# Reviewing nanobody substitutions against an Acinetobacter ADP-ribosyl-(dinitrogen reductase) hydrolase

This site on ADP-ribosyl-(dinitrogen reductase) hydrolase from Acinetobacter poses a mixed chemical problem. Isoleucine, proline, tyrosine and tryptophan offer nonpolar surface, but lysines and arginines lie among them. A binder has to cover the greasy parts while leaving those positive charges either paired or in water.

Target sequence: MDVEEPALKFVFSPKISTKLADENHNVSEQEVREAFFNSDGRSLIDPREKHKTNPPTLWFVSETNKGRILKVCYVFDGEHTVYVKTAYEATDNIIRIFEKYSN

Starting nanobody sequence: QVQLVESGGGLVQAGGSLRLSCAASRSDVGIYYMGWYRQAPGKQRELVADISDGGSTKYADSVKGRFTIARDNAKNTAYLQMNSLKPEDTAVYYCNAVLMDEYFDELWGQGTQVTVSS

The two are predicted to dock like this:
Amino acid sequence: MDVEEPALKFVFSPKISTKLADENHNVSEQEVREAFFNSDGRSLIDPREKHKTNPPTLWFVSETNKGRILKVCYVFDGEHTVYVKTAYEATDNIIRIFEKYSN
Amino acid sequence: QVQLVESGGGLVQAGGSLRLSCAASRSDVGIYYMGWYRQAPGKQRELVADISDGGSTKYADSVKGRFTIARDNAKNTAYLQMNSLKPEDTAVYYCNAVLMDEYFDELWGQGTQVTVSS
């Protein structure tokens, strides 16, 4: 048994797993985990989902281990569980907005 | 399609005031950030002020205390109150909006001239 345990638990509902695998997203669950691990921990409130979840849906931009740049939306339970809501390749606009407002 | 409709520019003497308005052509579209940039002759476009849908504001240092940005989310309209205007404020002022669509697309107004005379 490894002496090091993951700090975060990632949850992908069946609906989310199907969405991420579809042609419009084409993002694996492993790529999402990589984006979280490669992130510096900055996130913004997702204005599209601002009042639909409690805690609020957050988003960030990070890269996978192979350098693919993703936008990831999630809900965090405040302890260790991340509920993934969506993920897809970040456009230049998404990257610029994240960098402008996440500092 | 969403367009930004700008108004309120013009010629004013130093020390005077102007109020710029920027309205999105549709009220049923979510807008994340709204604001103004300006570009003076021979200079790069610079942020003047912006405001989030939650009311958080950001101002250029050169306008703090003189300019106030406000927003009416029901009308998808932003207002820039410009007081104590200086000749250095002379520029074309462009409204900017960041949409709440999937990719945070940006919209720009056509720009309005503000000229501050001595």

All complexes here are computer models, and the outcomes are predictions drawn from them, not measurements. Numbering is sequential along each chain and follows no antibody scheme.

In the starting model, the binder's CDR1 reaches target Ile45, Pro47 and Tyr101. Aspartates in CDR2 pair with target Lys50 and Lys100, and binder framework residue Tyr37 also hydrogen-bonds to Lys100. CDR3 spans the target's Pro47 loop and the helix bearing Ile94, Arg96 and Ile97. Each mutant is built on the running best, initially this starting design, and compared with it.

## D50N + E106Q

With D50N + E106Q, this binder is predicted to grip the target worse. Binder Asp50 forms a salt bridge with target Lys100 and a hydrogen bond with Tyr101, while binder Glu106 pairs with target Arg96. Amides keep roughly the same shapes without the charge, so lost charge pairing is a plausible cause. The mutant cannot be placed reliably, leaving its new contacts unknown.

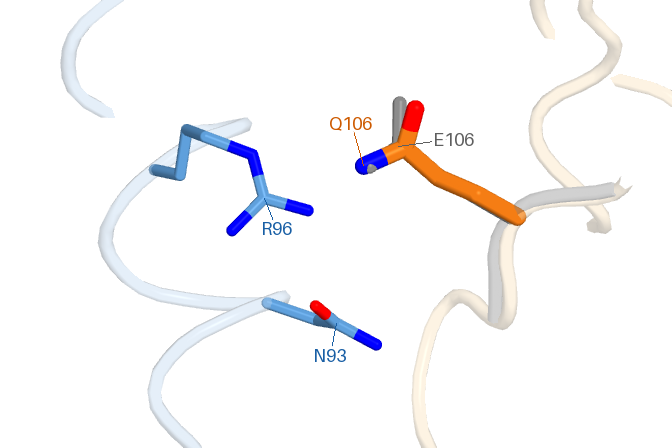
E106Q overlaid on the earlier pose, with the old side chain gray, the new one orange, and target Asn93 and Arg96 blue. These views use one predicted model apiece and draw its polar contacts as dashes; a bond that most other predictions lack is treated as absent in the text.

## Y32H + Y33V

Calculations indicate that Y32H + Y33V disfavors complex formation. In CDR1, Tyr32 hydrogen-bonds to the backbone of target Ile45 and rests against Pro47, while its neighbor Tyr33 lies against target Tyr101. The shorter replacements may fail to reach these partners, though there is no dependable model to confirm it.

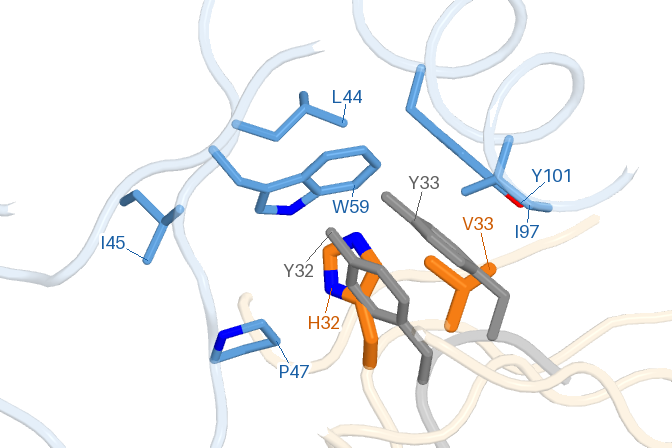
Y32H + Y33V near target Ile45, Pro47, Trp59 and Tyr101.

## K58V + Y103L

For this binder, K58V + Y103L is expected to hinder binding. Lys58 in CDR2 only grazes target Lys100, whereas Tyr103 in CDR3 lies across target Tyr88, Thr91 and Ile94. Leucine might fit that patch less well, but the mutant's position is uncertain and the lysine substitution could also be responsible.

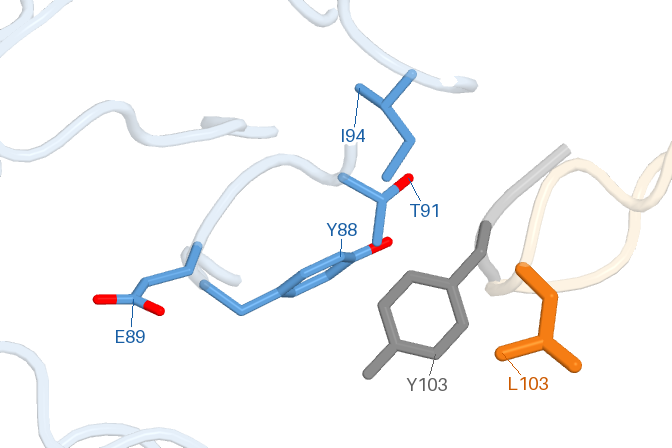
Y103L overlaid on the earlier pose, beside target Tyr88, Thr91 and Ile94.

## Y33R + D101E

If Y33R + D101E is made, the binder is predicted to bind worse. Arginine replaces the binder ring that meets target Tyr101 and brings positive charge toward an already basic helix, which may be unfavorable. Binder Asp101 makes only marginal contact with target Arg48, and glutamate keeps its charge. Neither new side chain can be located with confidence.

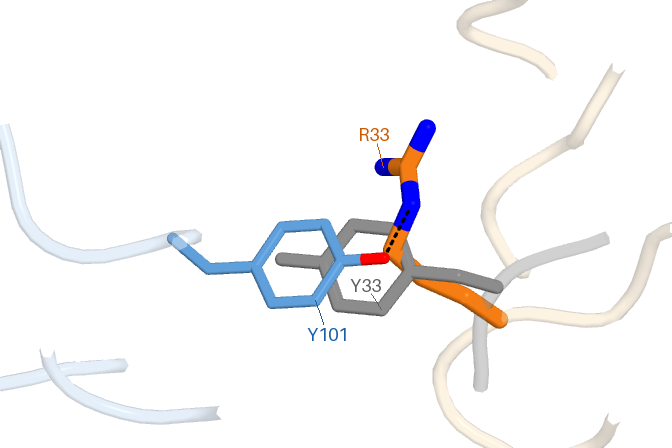
Y33R beside target Tyr101.

## Y33F + D53Q

With Y33F + D53Q, the modelled grip on the target is weaker. Phenylalanine retains the ring that faces target Tyr101, but glutamine cannot reproduce the salt bridge from binder Asp53 to target Lys50. The lost charge is one possible explanation, although no trustworthy complex emerges and the two effects cannot be separated.

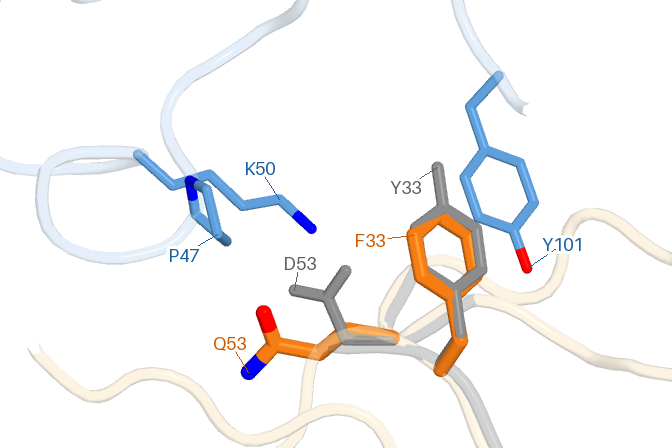
Y33F + D53Q overlaid on the earlier pose, with target Pro47, Lys50 and Tyr101.

## D50L + D53Y

The calculations suggest that D50L + D53Y works against complex formation. Both CDR2 aspartates give way to larger, uncharged residues, removing the partners of target Lys100 and Lys50. Covering lysines without compensating their charge is generally costly and may be the trouble here, but the mutant's arrangement is unresolved.

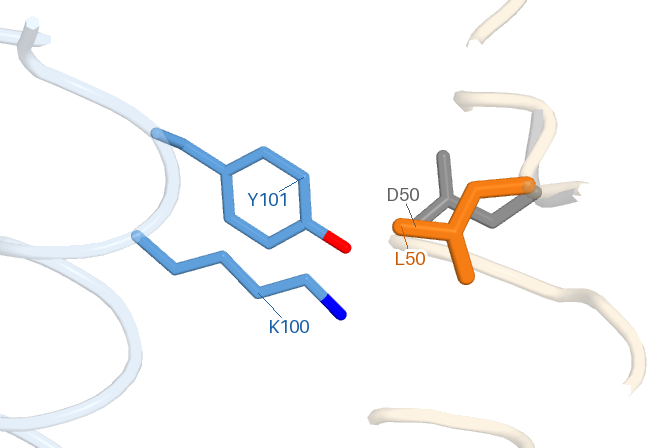
D50L overlaid on the earlier pose, near target Lys100 and Tyr101.

## Y33I + D105Y

In this binder, Y33I + D105Y is computed to impair binding. Isoleucine puts a branched side chain where a flat ring met target Tyr101. Tyrosine adds bulk at binder position 105, where aspartate only brushes target Asn93. Either change of shape could spoil the fit, and the model is too uncertain to say which.

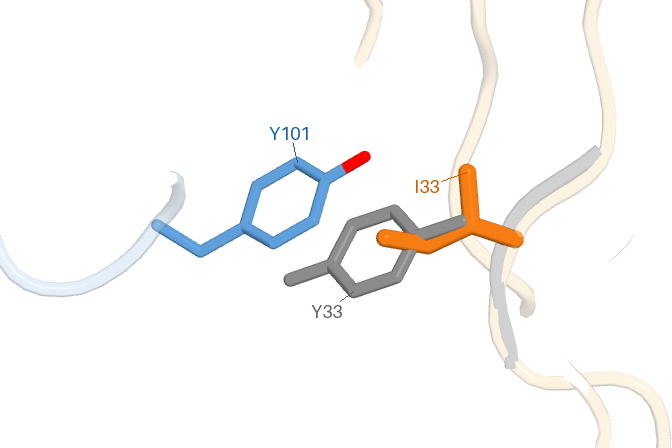
Y33I overlaid on the earlier pose, next to target Tyr101.

## Y33G + F104Q

If Y33G + F104Q is introduced, weaker binding is expected. Binder Phe104 occupies a nonpolar patch formed by target Pro47, Trp59 and Ile97, which probably suits a polar amide poorly. Glycine at binder position 33 also removes the side chain facing target Tyr101. The mutant finds no convincing placement, and the starting design remains the running best.

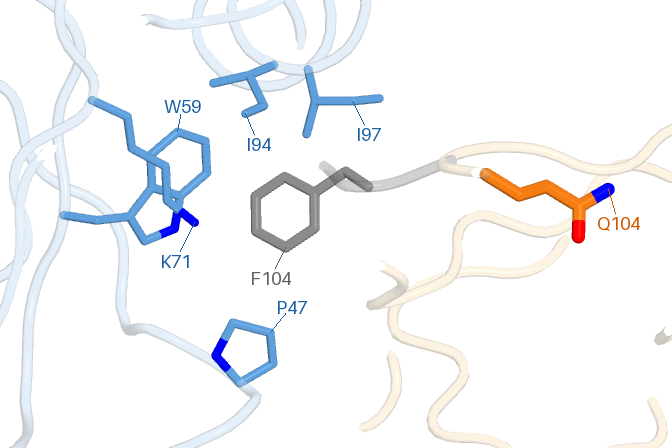
F104Q overlaid on the earlier pose, among target Pro47, Trp59, Ile94 and Ile97.

## G54Q + D105L

With G54Q + D105L, this binder is predicted to grip the target far better. In CDR2, Gly54 scarcely reaches target Lys50, while the new glutamine lies against it. In CDR3, Leu105 stays at the fringe of target Asn93, much as aspartate did.

The added glutamine contact may help, and replacing aspartate may alter how CDR3 sits or lower the cost of shedding water. These small contact changes do not fully explain so large a gain, and neither substitution can be credited alone. Both are carried forward in the new running best.

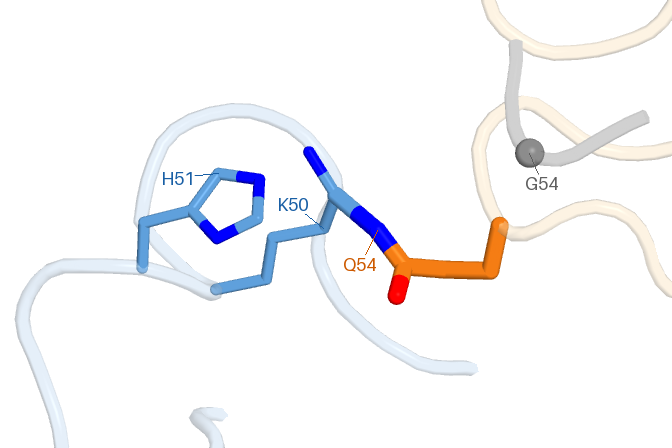
G54Q beside target Lys50 and His51.

## Y32N + V98A

Calculations indicate that Y32N + V98A strongly disfavors the complex. In the running best, binder Tyr32 hydrogen-bonds to target Trp59 as well as the Ile45 backbone, and still covers Pro47. Binder Val98 sits against target Ile97 and Tyr101. Shrinking both residues probably loosens the hold on loop and helix together, although the resulting contacts cannot be established.

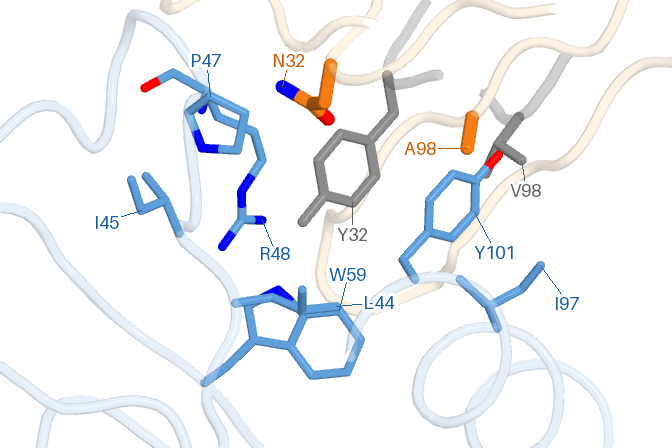
Y32N + V98A with target Ile45, Pro47, Trp59, Ile97 and Tyr101.

## Y33F + F104G

For this binder, Y33F + F104G is predicted to hinder binding severely. A ring remains available for target Tyr101, but glycine strips away the side chain covering target Pro47, Trp59 and Ile97. Its flexibility could also disturb the backbone hydrogen bond that binder residue 104 makes to target Asn93 in the running best. No reliable structure is available to check either idea.

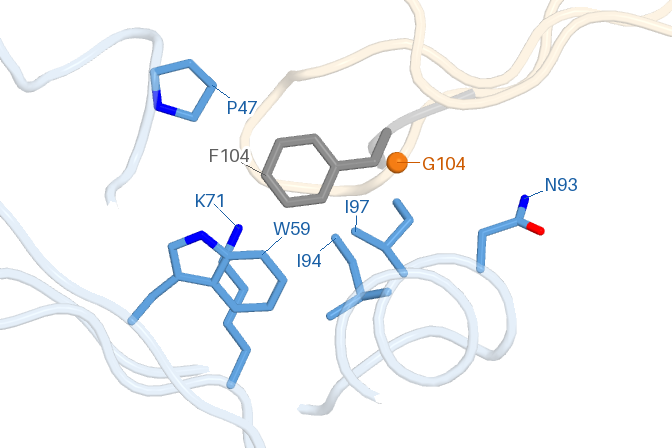
F104G among target Pro47, Trp59, Asn93 and Ile97.

## Y33F + F104L

If Y33F + F104L is made, the binder is expected to bind about equally well. Binder Phe33 keeps the contact with target Tyr101. Binder Leu104 gives up target Pro47 but still meets Trp59 and Ile97 and keeps the backbone hydrogen bond to Asn93.

This mutant differs from the previous one only at position 104, so leucine clearly outperforms glycine there in the predictions. Nonpolar bulk appears sufficient, even without a ring. The running best is unchanged.

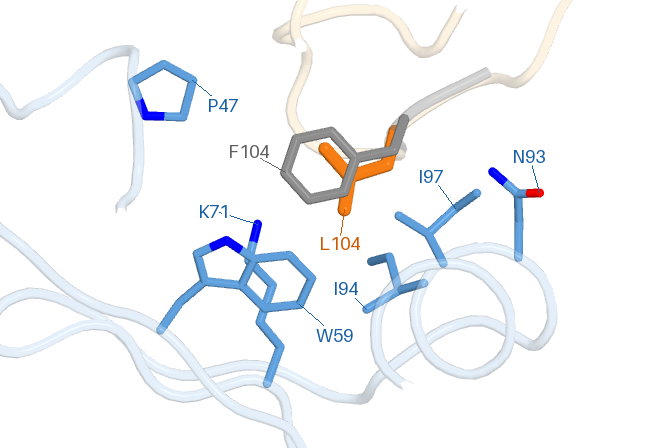
F104L among target Pro47, Trp59, Asn93 and Ile97.

## Y33F + Y103T

With Y33F + Y103T, the predicted grip improves. Binder Phe33 again rests against target Tyr101. Binder Thr103 loses the tyrosine's contact with target Thr91 but preserves its backbone hydrogen bond to Asn93. Nearby, binder Phe104 loses contact with target Pro47.

Those losses do not explain the gain. A small, branched threonine may favor a useful CDR3 shape, but its effect is not isolated from that of Y33F. Both substitutions join G54Q + D105L in the running best.

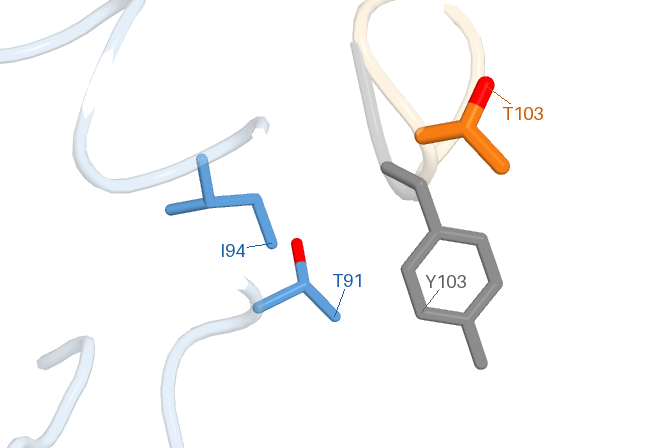
Y103T near target Thr91 and Ile94.

## Q54D + T103Y

By calculation, Q54D + T103Y makes complex formation far less favorable. Binder Gln54 now only skims target Ile45, and binder Thr103 bonds to target Asn93 through its backbone. These contacts offer little explanation, and the mutant has no well-defined placement. Tyrosine at 103 was compatible with earlier modelled complexes, which casts some suspicion on the short, charged Asp54, though undoing Y103T may contribute.

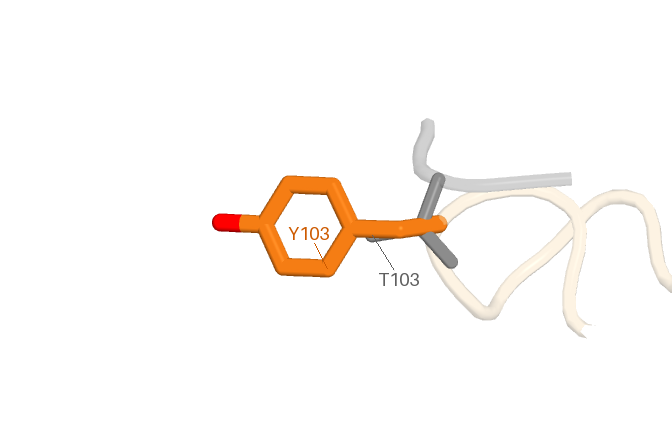
T103Y overlaid on the earlier pose, with no target residue close enough to draw.

## F104P + E106D

For this binder, F104P + E106D is expected to be very damaging to binding. Proline restricts the backbone and lacks an amide hydrogen, so it may disrupt both the bond to target Asn93 and the packing against Trp59 and Ile97. Binder Glu106 now bridges to target Arg96 and Lys100, and the shorter aspartate may not reach both. With the mutant's geometry unsettled, both explanations remain inferences.

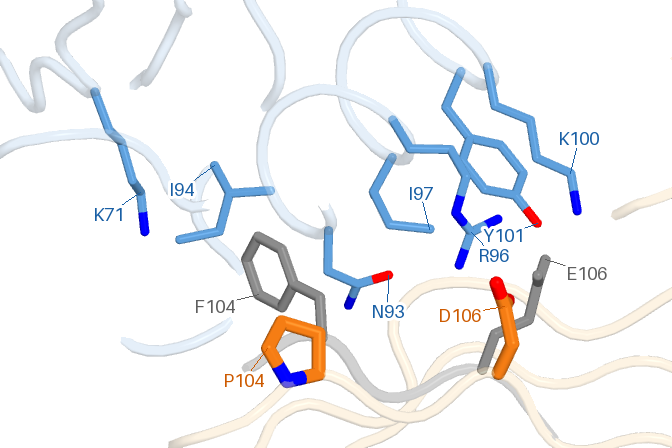
F104P + E106D overlaid on the earlier pose, with target Asn93, Arg96, Ile97 and Lys100.

## F33E + D53G

If F33E + D53G is made, the binder is predicted to bind far worse. Glutamate puts a carboxylate in place of the ring against target Tyr101. Binder Asp53 no longer has its original salt bridge and only brushes target Pro47, so the lost ring seems the likelier cause. Glycine could also loosen CDR2, however, and the uncertain model cannot distinguish these possibilities.

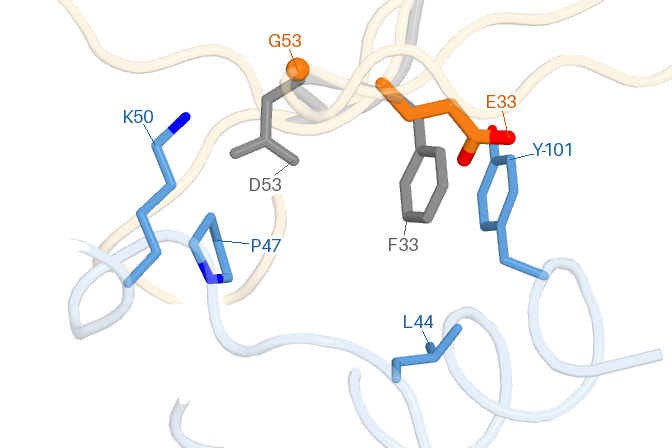
F33E + D53G overlaid on the earlier pose, near target Pro47, Lys50 and Tyr101.

## Y32F + F33R

With Y32F + F33R, the computed grip is much weaker. Phenylalanine at binder position 32 lacks the hydroxyl needed for side-chain hydrogen bonds to target Ile45 and Trp59. Arginine at 33 again trades the ring facing target Tyr101 for a positive charge. CDR1 plausibly suffers at both positions, though no credible bound arrangement is found.

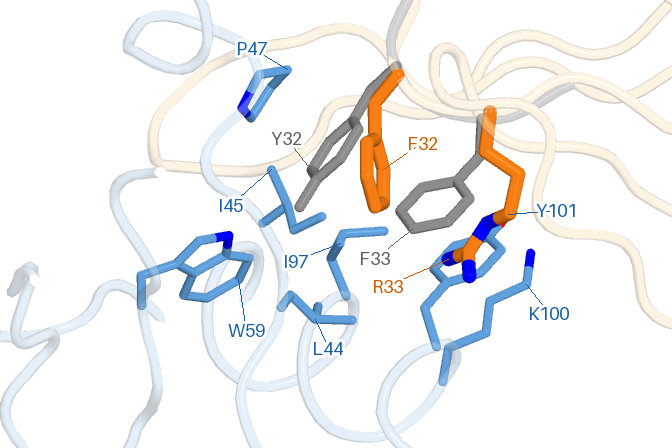
Y32F + F33R overlaid on the earlier pose, with target Ile45, Pro47, Trp59 and Tyr101.

## Y32F + E102Y

Calculations indicate that Y32F + E102Y weighs heavily against complex formation. The binder again loses the Tyr32 hydroxyl, this time with Phe33 intact. Binder Glu102 has only glancing contact with target Arg48 and Ile94. That points toward the hydroxyl as important, but a bulky Tyr102 could cause its own difficulty, and the new contacts are unknown.

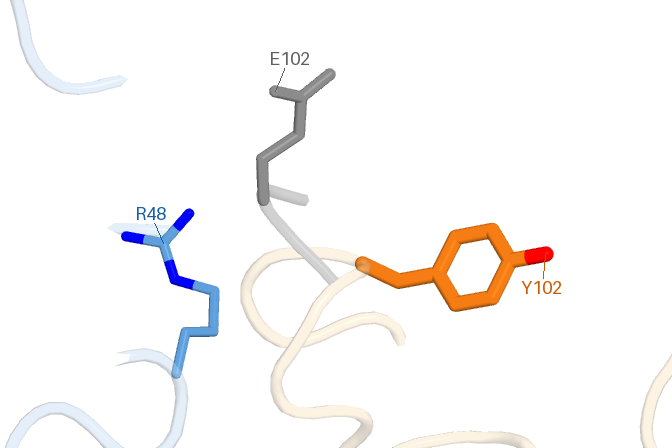
E102Y overlaid on the earlier pose, beside target Arg48.

## Y32H + D53E

In this binder, Y32H + D53E is predicted to hinder binding greatly. Histidine can form hydrogen bonds, but it is shorter than tyrosine and probably cannot link target Ile45 and Trp59 while covering Pro47. Glutamate lengthens the peripheral binder Asp53 without changing its charge. Position 32 is the stronger suspect, although the complex cannot be modelled with assurance. The running best stands.

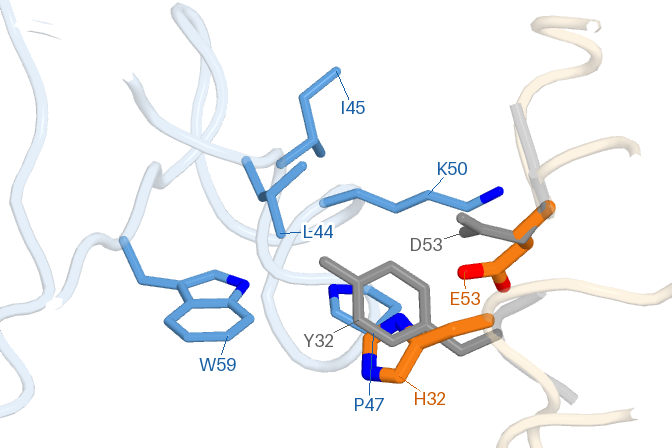
Y32H + D53E overlaid on the earlier pose, with target Ile45, Pro47, Lys50 and Trp59.

## Y33F + G54Q + Y103T + D105L together

The best design overall carries Y33F + G54Q + Y103T + D105L. It is predicted to bind far better than the starting nanobody, with moderate confidence in the modelled interface.

Final sequence: QVQLVESGGGLVQAGGSLRLSCAASRSDVGIYFMGWYRQAPGKQRELVADISDQGSTKYADSVKGRFTIARDNAKNTAYLQMNSLKPEDTAVYYCNAVLMDETFLELWGQGTQVTVSS

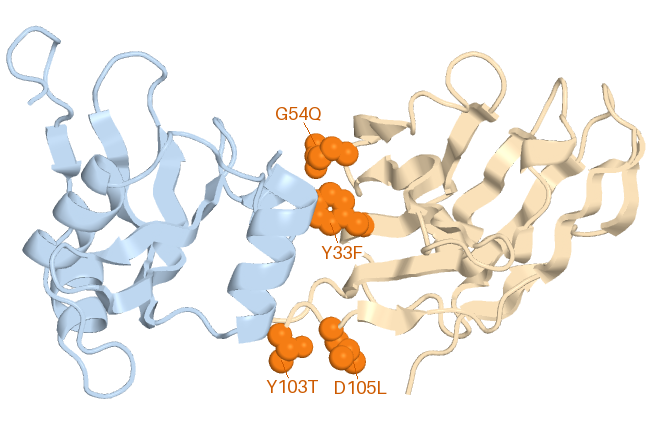
The whole final complex, with the target pale blue, the binder pale orange and side chains that differ from the start as orange spheres.

## What this target wants from a binder

The predictions favor two aromatic residues in CDR1. Binder Tyr32 covers target Pro47 and hydrogen-bonds to Ile45 and Trp59, and every mutant replacing it fares worse. Binder position 33 accepts tyrosine or phenylalanine against target Tyr101, while mutants with glycine, aliphatic or charged residues there all lose ground. Because substitutions come in pairs, these are patterns more than isolated effects.

In CDR3, the models favor nonpolar side chains at the center: Val98 against target Ile97 and Tyr101, Met100 against target Pro47, and phenylalanine or leucine at 104 against target Trp59 and Ile97. Glycine is best avoided at 104, and probably proline and glutamine too. Binder residues 103 and 104 hold target Asn93 through their backbones, and threonine is large enough at 103.

Around this center, the predictions favor polar partners for the basic helix. Binder Glu106 pairs with target Arg96 and Lys100, and binder Tyr37 and Asn96, neither of them varied, hydrogen-bond to that same lysine. Binder Asp50 ends up against target Tyr101 without its initial salt bridge, but mutants altering it or Glu106 all fare worse, so both acids are worth retaining. Binder Gln54 and Leu105 lie at the edge of the interface, yet together they bring the largest predicted gain and are best kept as a pair.